# An Antibody Fv Against a Phage Protein from Acetobacteraceae

Our target is a phage protein from Acetobacteraceae, and the sequence here may be just one of its domains. The binder is an antibody Fv, a heavy and a light variable domain. Everything I show you, structures and outcomes alike, is computed; nothing has been tested at the bench.

Target sequence: MSYRTDRRRRQINAKGRPMQLMRPDKSASVTVTAYAPPPQAITLEDGVSVAPFAAQIAATDTAAASYTPARGDWLMDNGRRYTVTDAVPVYDGPALSGWSLIAKGVNNDVTSGLG

Starting binder: VH: QVHLVQSGAEVKKPGASVKVSCKASGYPFTKAVIHWVRQAPGQRLEWMGWINADNGDTRYSQKFQDRVTITRDTSASTAYMELSSLRSEDTAVYYCALIKLEGEPPTLEIWGQGTMVTVSS VL: DIVMTQSPDSLAVSLGERATINCKSSQNLLHSKLGMNLLAWYQQKPGQPPKLLFYWASFRASGVPDRFSGSGSGTDFTLTISSLQAEDVAVYYCHQRLSSPYTFGGGTKVEIK

Predicted complex (target, then binder):
């Protein structure tokens, strides 16, 4: 494990919080430490404003559970469910160091029927 | 769904002007930015400019800045691109494309069908 | 202006084989505040407008099949079709949106061998 991968893991652990990443059919799940700062709007030159929910996780969490993050996964953050719209691998040189997850929030609607 | 419908094909002589319209439906027009992109036959796509439909701000590619004017009519949910002093090399398909000011994806996804403009003597 | 250079200009690939398209920008496409490379991939078939495949280098647009993947960062980007199908015959363009003028690559024509 490179020193850059160690640094990234330490930063996630220092600023992150536990979340559950899971398949929507609940066939697999993993608890990860995720760094997800509050979204801030960033305005591009043409006025397009971007503030996605973004979470960074260490590859060690997902590798230990043999879990590969995927589009459509659920990311659970303290009772709030997000649907992963993209899961982008992050490398440190040739080594996988983590994942950047982009997600859309749904309401924390545990009462939305049986789902 | 969001649709962009452009005005029909045009044939122009050198030195004339053309004004292409791009009508949006299925999304609030003032919450969009409209980009204009052209493509000459067999050539790459070429960005011309944008208009923010909310505030009317524009930016033009410096290549076209002396000849292009992009406007909008919010009551008609329509953007316009006018290109003046036409030359034969302006023969191209002209596209409008819409990005939501807040939404996904934050790039050009929704395109009009294209308007062929032919400049010949 | 940011120059976008694609290679190859054309590519003939047998059905079911991998197609690889490269795009190089003359400047780093990383948006420093967003932390994302502002590069998109488009597929264009004759007589049609471009269809978005990927934005921010690797973020898949809605409805794009899993056989497509986008990767890369900085100045070097790749679009890969893992198993070419007949409907993938098209011209593919990279496009940067970091700085106006928002430029496109010269295109890569993909054909069935």
């Amino acid at each position: 494990m490179s020193y850059r991968t160690d640094r990234r893991r330490r930063q996630i652990n220092a600023k992150g919080r536990p979340m559950q990443l899971m398949r929507p059919d609940k066939s697999a799940s993993v608890t990860v430490t995720a760094y997800a700062p509050p979204p801030q709007a960033i305005t591009l030159e043409d006025g397009v404003s971007v503030a996605p929910f973004a979470a960074q996780i260490a590859a060690t969490d997902t590798a230990a559970a043999s879990y590969t993050p995927a589009r459509g996964d659920w990311l659970m953050d303290n009772g709030r469910r997000y649907t992963v719209t993209d899961a982008v691998p992050v490398y440190d040189g040739p080594a996988l160091s983590g994942w950047s997850l982009i997600a859309k929030g749904v309401n924390n609607d545990v009462t939305s029927g049986l789902g | 769904q969001v649709h962009l419908v452009q005005s029909g094909a045009e044939v122009k002589k050198p030195g004339a002007s053309v004004k292409v319209s791009c009508k949006a439906s299925g999304y609030p027009f003032t919450k969009a930015v409209i980009h204009w992109v052209r493509q000459a036959p067999g050539q790459r796509l070429e960005w011309m400019g944008w208009i923010n439909a909310d505030n009317g701000d524009t930016r033009y590619s410096q290549k076209f800045q002396d000849r292009v004017t992009i406007t909008r009519d919010t009551s008609a949910s329509t953007a316009y691109m006018e290109l003046s002093s036409l030359r034969s090399e302006d023969t191209a398909v002209y596209y409008c494309a819409l990005i939501k000011l807040e939404g996904e994806p934050p790039t050009l996804e929704i395109w009009g069908q294209g308007t062929m403009v032919t400049v010949s003597s | 202006d940011i120059v976008m250079t694609q290679s190859p200009d054309s590519l003939a690939v047998s059905l079911g084989e991998r197609a690889t398209i490269n795009c190089k920008s003359s400047q780093n496409l990383l948006h420093s505040k967003l932390g994302m490379n502002l590069l998109a991939w488009y597929q264009q078939k004759p007589g049609q407008p471009p269809k978005l495949l990927f934005y921010w280098a690797s973020f898949r647009a809605s409805g794009v099949p899993d056989r497509f993947s986008g990767s890369g960062s900085g100045t070097d980007f790749t679009l890969t079709i893992s198993s070419l199908q007949a409907e993938d015959v098209a011209v593919y363009y990279c496009h940067q949106r970091l700085s106006s003028p928002y430029t496109f690559g010269g295109g890569t024509k993909v054909e069935i061998k």

Residue numbers simply count along each chain, so they won't match the usual antibody schemes.

## The site

The target offers three kinds of surface. Strand residues I42, L44, V48 and V50 make a greasy patch. Beside it, the loop residues E45 and D46 carry negative charge. Further along sit R71 and K104, both positive.

In the starting model, the heavy chain covers the acidic loop. H35 hydrogen-bonds to D46, W50 packs against E45 and D46, and R59 forms a salt bridge with E45. The third heavy loop, CDR-H3, lays I99, L101 and P106 along the greasy strands, while its E104 pairs with K104. From the light chain, L34 and W56 reach V50, and R97 pairs with D46.

We change the binder one round at a time, always comparing with the running best.

## Heavy R59K

The first substitution is heavy R59K, in CDR-H2. Predicted binding is unchanged, and the starting design remains the running best.

Heavy R59 holds a salt bridge with the target's E45. K59 keeps that salt bridge and also packs against E45. The likely reason for the tie is that both side chains are long and positively charged, which is what a glutamate partner calls for. The modelled pose does shift a little: light F59 leaves the target's D86 and packs on K104 instead.

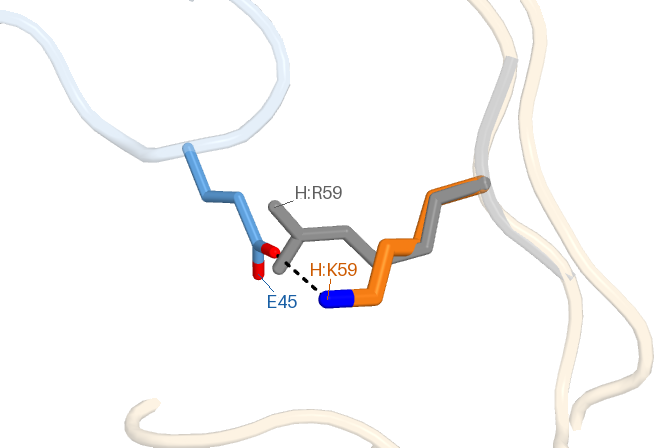
Heavy R59K beside the target's E45, with the old side chain in gray, the new one in orange and the target's residues in blue. In every panel, a dashed line is a polar contact in that particular model; the text goes by what most predictions agree on, which may be fewer bonds.

## Light F59L

Now to the light chain, and F59L in CDR-L2. Predicted binding is again unchanged, so the substitution isn't carried forward.

Light F59 packs on the target's D86, V88 and I102. L59 settles elsewhere, against T85 and K104. One set of packing contacts replaces another, and since both side chains are hydrophobic, an even result is plausible. Keep in mind that this answer belongs to this pose of the binder.

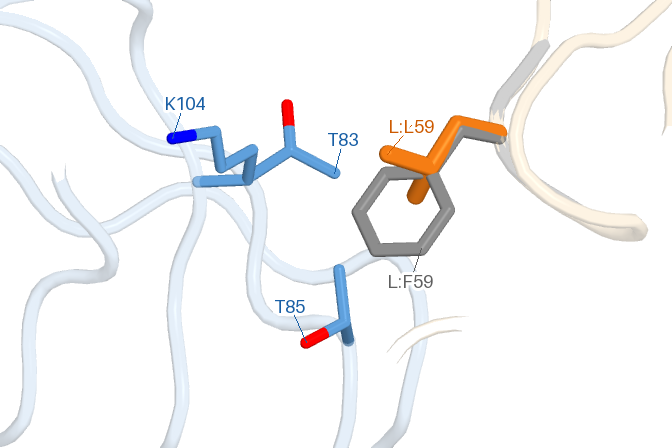
Light F59L, with the target's T83, T85 and K104.

## Heavy L101Y, light H31V and light R60E

Three substitutions arrive together here: heavy L101Y in CDR-H3, light H31V in CDR-L1 and light R60E in CDR-L2. Predicted binding is reduced, and the running best stays where it is.

In the old design, heavy L101 packs on the target's G47 and V48 and pairs backbone to backbone with S49. Light H31 only grazes I42 and L44. Light R60 sits near R71, positive beside positive, so on charge alone a glutamate looks reasonable there. But the model doesn't settle on a trustworthy placement for this variant, so its new contacts can't be read. Nor can we say which of the three does the damage.

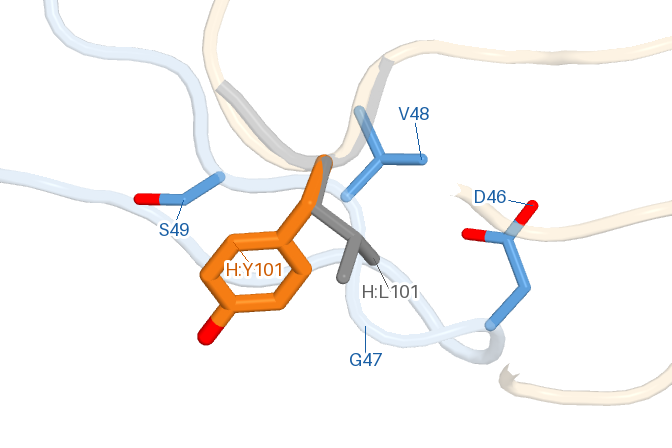
Heavy L101Y, with the target's D46, G47, V48 and S49.

## Light S99A

Next is light S99A, in CDR-L3, a substitution that removes a single hydroxyl. Predicted binding is unchanged, and the serine stays.

Light S99 makes only marginal contact with the target's E45, and A99 has no lasting contact at all. With so little interaction to begin with, there is probably little to lose.

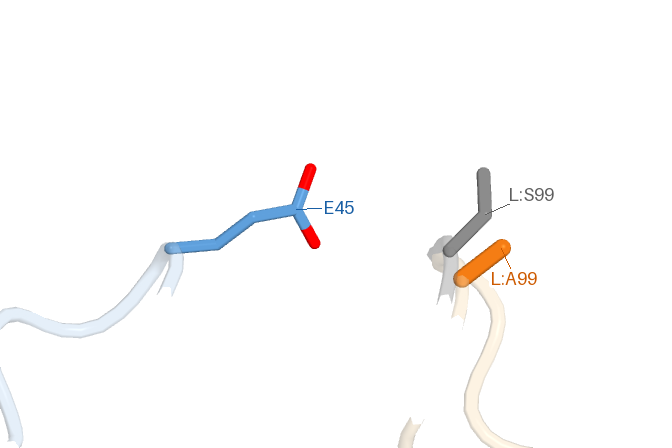
Light S99A near the target's E45.

## Heavy A32S, heavy I99T and light L98Y

Another group of three: heavy A32S in CDR-H1, heavy I99T in CDR-H3 and light L98Y in CDR-L3. Together they leave predicted binding unchanged, and none is carried forward.

Heavy position 32 has no steady contact with the target before or after. At heavy 99, threonine still packs on V48, as isoleucine does. Light 98 brushes E45 in both versions. The direct contacts are largely preserved, which fits the result, though a combined test could hide small effects that cancel. Light F59 again moves from D86 to K104.

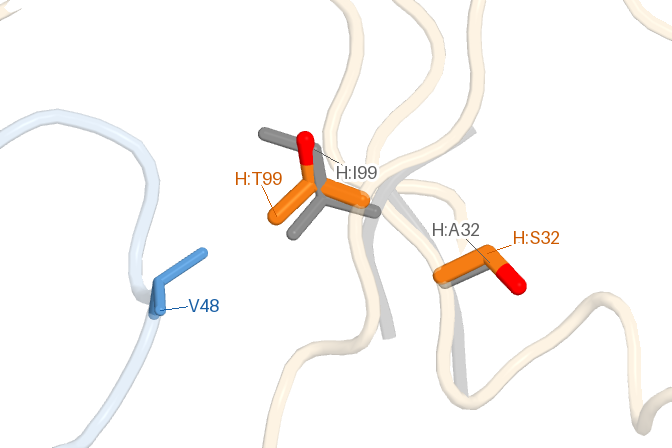
Heavy I99T and heavy A32S, with the target's V48.

## Light R97Y

This round's substitution is light R97Y, in CDR-L3. Predicted binding is unchanged, and arginine remains in the running best.

Light R97 makes a salt bridge with the target's D46. Y97 makes no steady contact with the target, and light F59 also lets go of D86. On paper that is a real loss, yet the outcome doesn't register it, and the contacts don't tell us why. The lesson is a modest one: a salt bridge seen in a model isn't always one the predicted binding depends on.

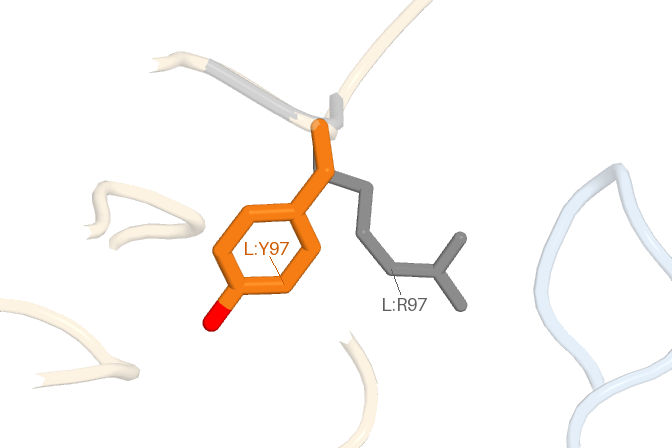
Light R97Y, with no target residue close enough to be drawn.

## Heavy E102H

Heavy E102H takes us back to CDR-H3. Predicted binding is unchanged, so the glutamate stays.

Both E102 and H102 just skim the target's S49. Light F59 loses its packing on D86 here too. The substitution turns an acidic side chain into an imidazole, but with so little contact at this position, the swap probably has little to act on.

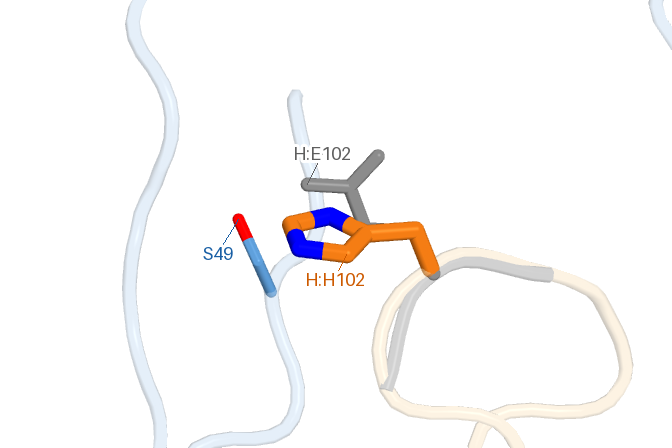
Heavy E102H near the target's S49.

## Heavy G103S, light M36E and light Y102N

Here we have heavy G103S in CDR-H3, light M36E in CDR-L1 and light Y102N in CDR-L3. Predicted binding is improved, and all three go forward in a new running best.

Look first at light 36. M36 packs on the target's I102, whereas E36 packs on T85 and K104 and forms a salt bridge with K104. A negative side chain facing a positive lysine is a sensible match, and may be part of the gain. Heavy S103 adds a glancing contact with V106. Light N102, though, gives up the hydrogen bond that Y102 made to E45.

The whole pose moves as well. Light K33 now packs on I42 and heavy P106 on V106, while heavy N52 loses its hydrogen bond to the backbone of D46 and heavy L101 its backbone pairing with S49. With three substitutions and a shifted pose, no single change can take the credit.

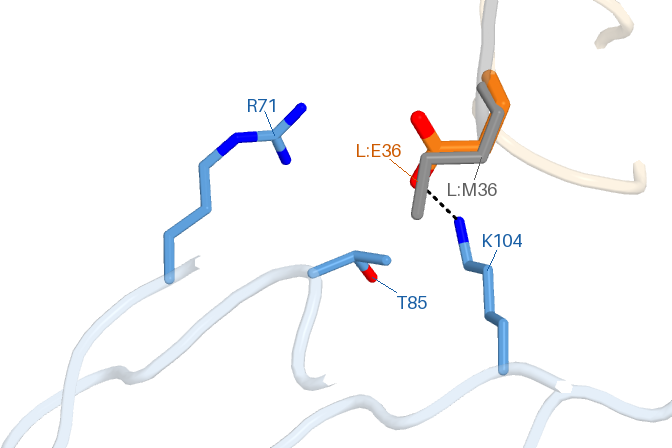
Light M36E, with the target's R71, T85 and K104.

## Light L98V

From the new running best, we substitute light L98V in CDR-L3. Predicted binding is unchanged, and leucine is retained.

Light L98 hardly meets the target's E45, and V98 has no steady contact. Light H31 gains some packing on L44. Exchanging one greasy side chain for a smaller one at the margin of the interface seems to matter little.

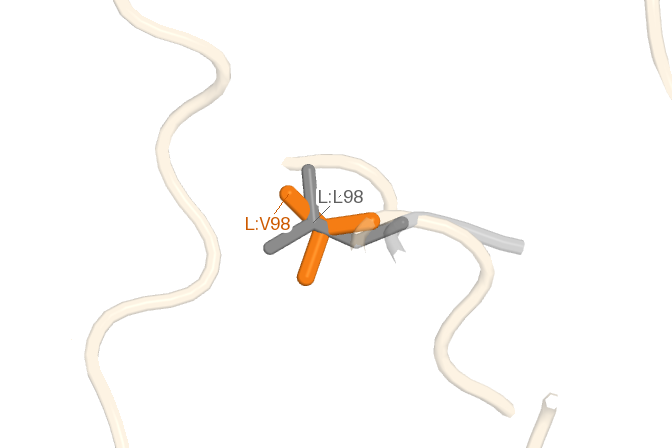
Light L98V, with no target residue close enough to be drawn.

## Light E36Q

Light E36Q revisits the glutamate that came in with the group of three. Predicted binding is reduced, and E36 stays.

This is a narrow test, because glutamine is nearly the same size as glutamate but carries no charge. E36 packs on the target's T85 and K104 and has a salt bridge with K104. The model gives no dependable placement for Q36, so we can't see what replaces those contacts. Still, the loss of negative charge beside K104 is the natural suspect, and it supports the idea that the acid is useful here.

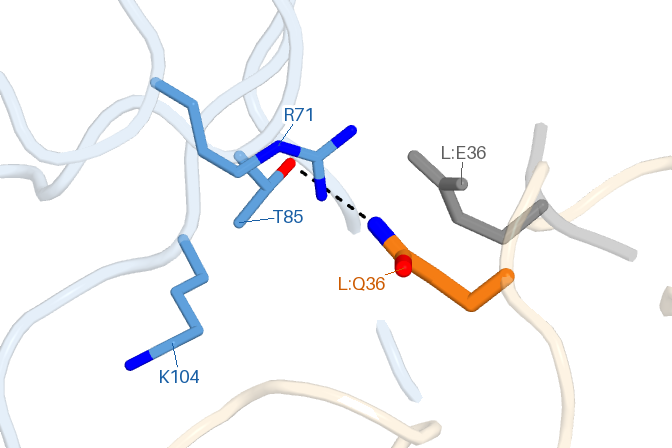
Light E36Q, with the target's R71, T85 and K104.

## Light H31V

Light H31V, in CDR-L1, was part of an earlier group and now stands alone. Predicted binding is sharply reduced, and the histidine stays.

The contacts don't account for the size of that drop. H31 makes only light contact with the target's I42 and L44, and V31 has no reliable modelled placement. Valine is smaller and can't hydrogen-bond through its side chain, but whether that is the cause remains open. The result does make H31V a plausible contributor to the earlier group's poor showing, without clearing its two companions.

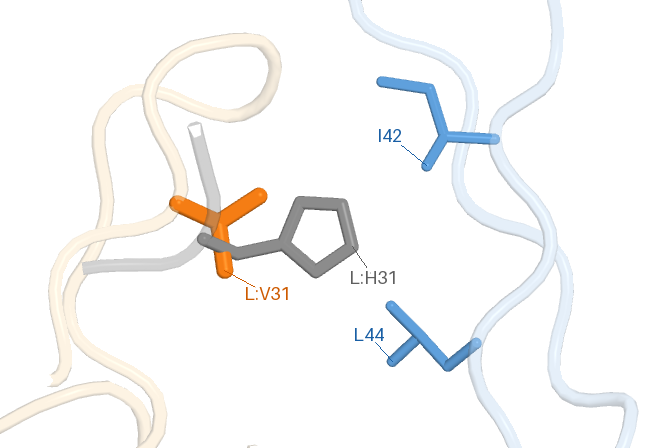
Light H31V, with the target's I42 and L44.

## Light F59L, in the new pose

We have met light F59L before, but the binder around it has changed. This time predicted binding is improved, and L59 joins the running best.

In this pose, F59 packs on the target's R71, T83 and T85. L59 keeps R71 and T83 and gives up T85. Light W56 then packs on T85 itself, and its backbone hydrogen-bonds to R71. Perhaps the smaller leucine leaves room for the tryptophan to come closer. There is a cost, as heavy W50 loses its packing on E45. The same substitution made no difference in the starting pose, where residue 59 had different neighbors, so its value depends on context.

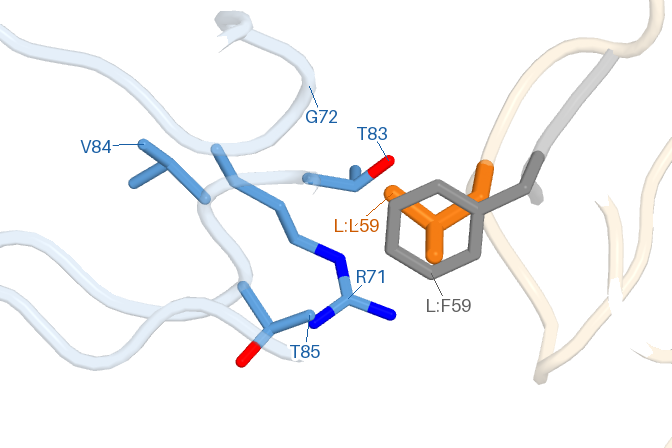
Light F59L, with the target's R71, G72, T83, V84 and T85.

## Light S32E

Light S32E puts a negative charge in CDR-L1. Predicted binding is unchanged, and serine stays.

Neither S32 nor E32 has a steady contact with the target. An added charge can only form a salt bridge if it finds a partner, and in this model it finds none.

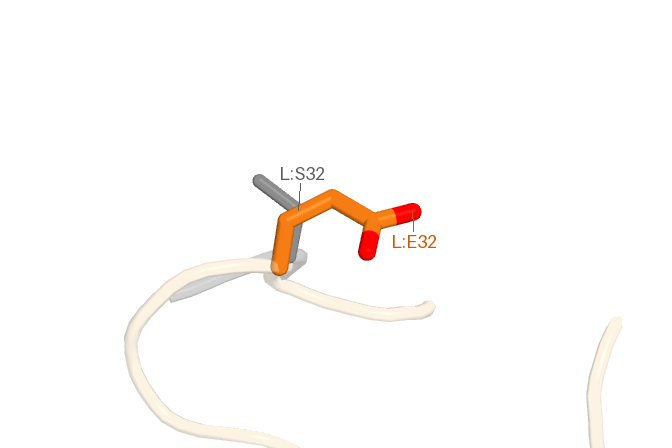
Light S32E, with no target residue close enough to be drawn.

## Light N102F

Light N102F returns to the CDR-L3 position that began as tyrosine and became asparagine. Predicted binding is improved, and F102 is carried forward.

N102 has no steady contact with the target, while F102 packs on E45 and D46. A large aromatic ring offers packing surface that asparagine lacks, which probably helps. The heavy chain adjusts too: V33 packs on G47, the W50 side chain hydrogen-bonds to the backbone of E45, and H35 moves its hydrogen bond from the side chain of D46 to the backbone. Phenylalanine was never compared directly with the original tyrosine in this pose, so we know only that it is predicted to beat asparagine.

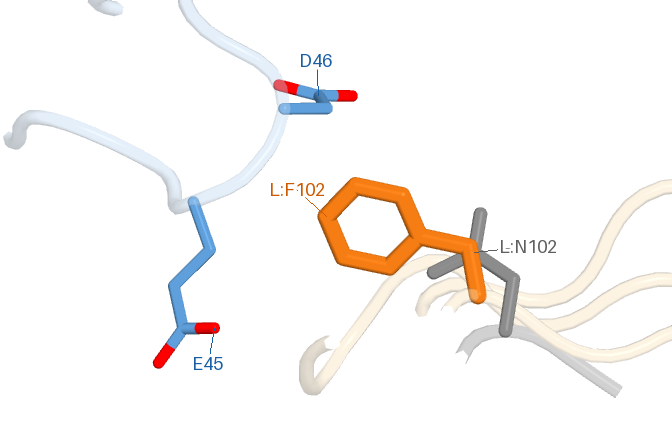
Light N102F, with the target's E45 and D46.

## Heavy H35Y

Heavy H35Y sits in CDR-H1, over the acidic loop. Predicted binding is sharply reduced, and H35 stays.

Y35 keeps both the packing on the target's D46 and the hydrogen bond to its backbone. The losses are around it: heavy V33 leaves G47, heavy I99 leaves D46 and heavy E104 leaves R81. Tyrosine is bulkier than histidine, so it may push its neighbors out of place, though that is an inference.

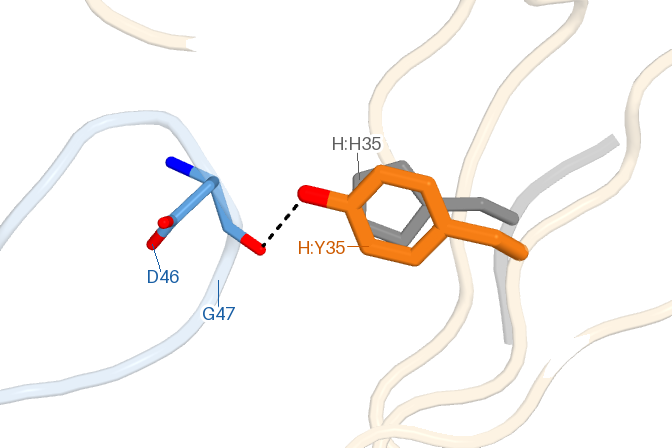
Heavy H35Y, with the target's D46 and G47.

## The finished design

The overall best is therefore the running best with light F102 in place. It differs from the start by heavy G103S and light M36E, F59L and N102F, the last at a position that was originally tyrosine. Its predicted binding is far better than the starting design's.

Final binder: VH: QVHLVQSGAEVKKPGASVKVSCKASGYPFTKAVIHWVRQAPGQRLEWMGWINADNGDTRYSQKFQDRVTITRDTSASTAYMELSSLRSEDTAVYYCALIKLESEPPTLEIWGQGTMVTVSS VL: DIVMTQSPDSLAVSLGERATINCKSSQNLLHSKLGENLLAWYQQKPGQPPKLLFYWASLRASGVPDRFSGSGSGTDFTLTISSLQAEDVAVYYCHQRLSSPFTFGGGTKVEIK

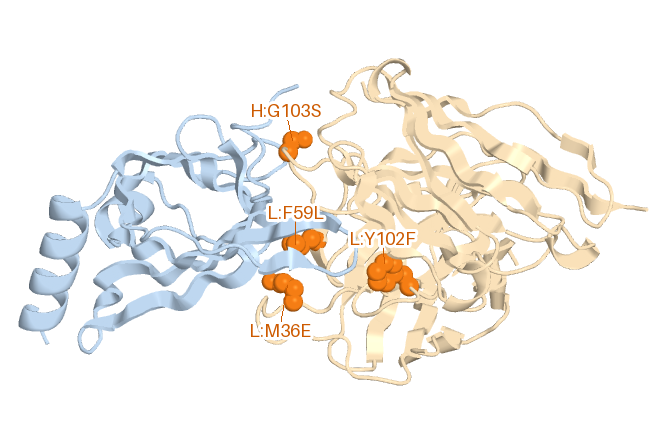
The whole final complex, with the target in pale blue, the binder in pale orange and the side chains that differ from the start as orange spheres.

## What this target wants from a binder

Start with the target's positive patch, R71 and K104. The predictions favor an acid at light 36, where E36 makes salt bridges with both in the final model; the neutral glutamine is predicted to be worse. Next to it, leucine at light 59 is favored in the improved pose, with light W56 packing on V50, T85 and K104.

The acidic loop, E45 and D46, wants positive charge and aromatic surface. At heavy 59, arginine and lysine are predicted to serve equally well. Light 102 favors phenylalanine over asparagine. Light R97 pairs with D46, but tyrosine cost nothing there in the starting pose, so that salt bridge may not be essential.

The greasy strands want hydrophobic cover. Heavy I99, L101 and P106 and light L34 supply it in the final model, although threonine at heavy 99 was tolerated within a group, and the other three were never tested alone.

As for what to avoid, the predictions warn most strongly against tyrosine at heavy 35 and valine at light 31, even though the contacts explain neither fully. They also advise against neutralizing light E36. Positions at the rim, such as light 32, 98 and 99 and heavy 102, appear forgiving, and so are unlikely places to look for large gains.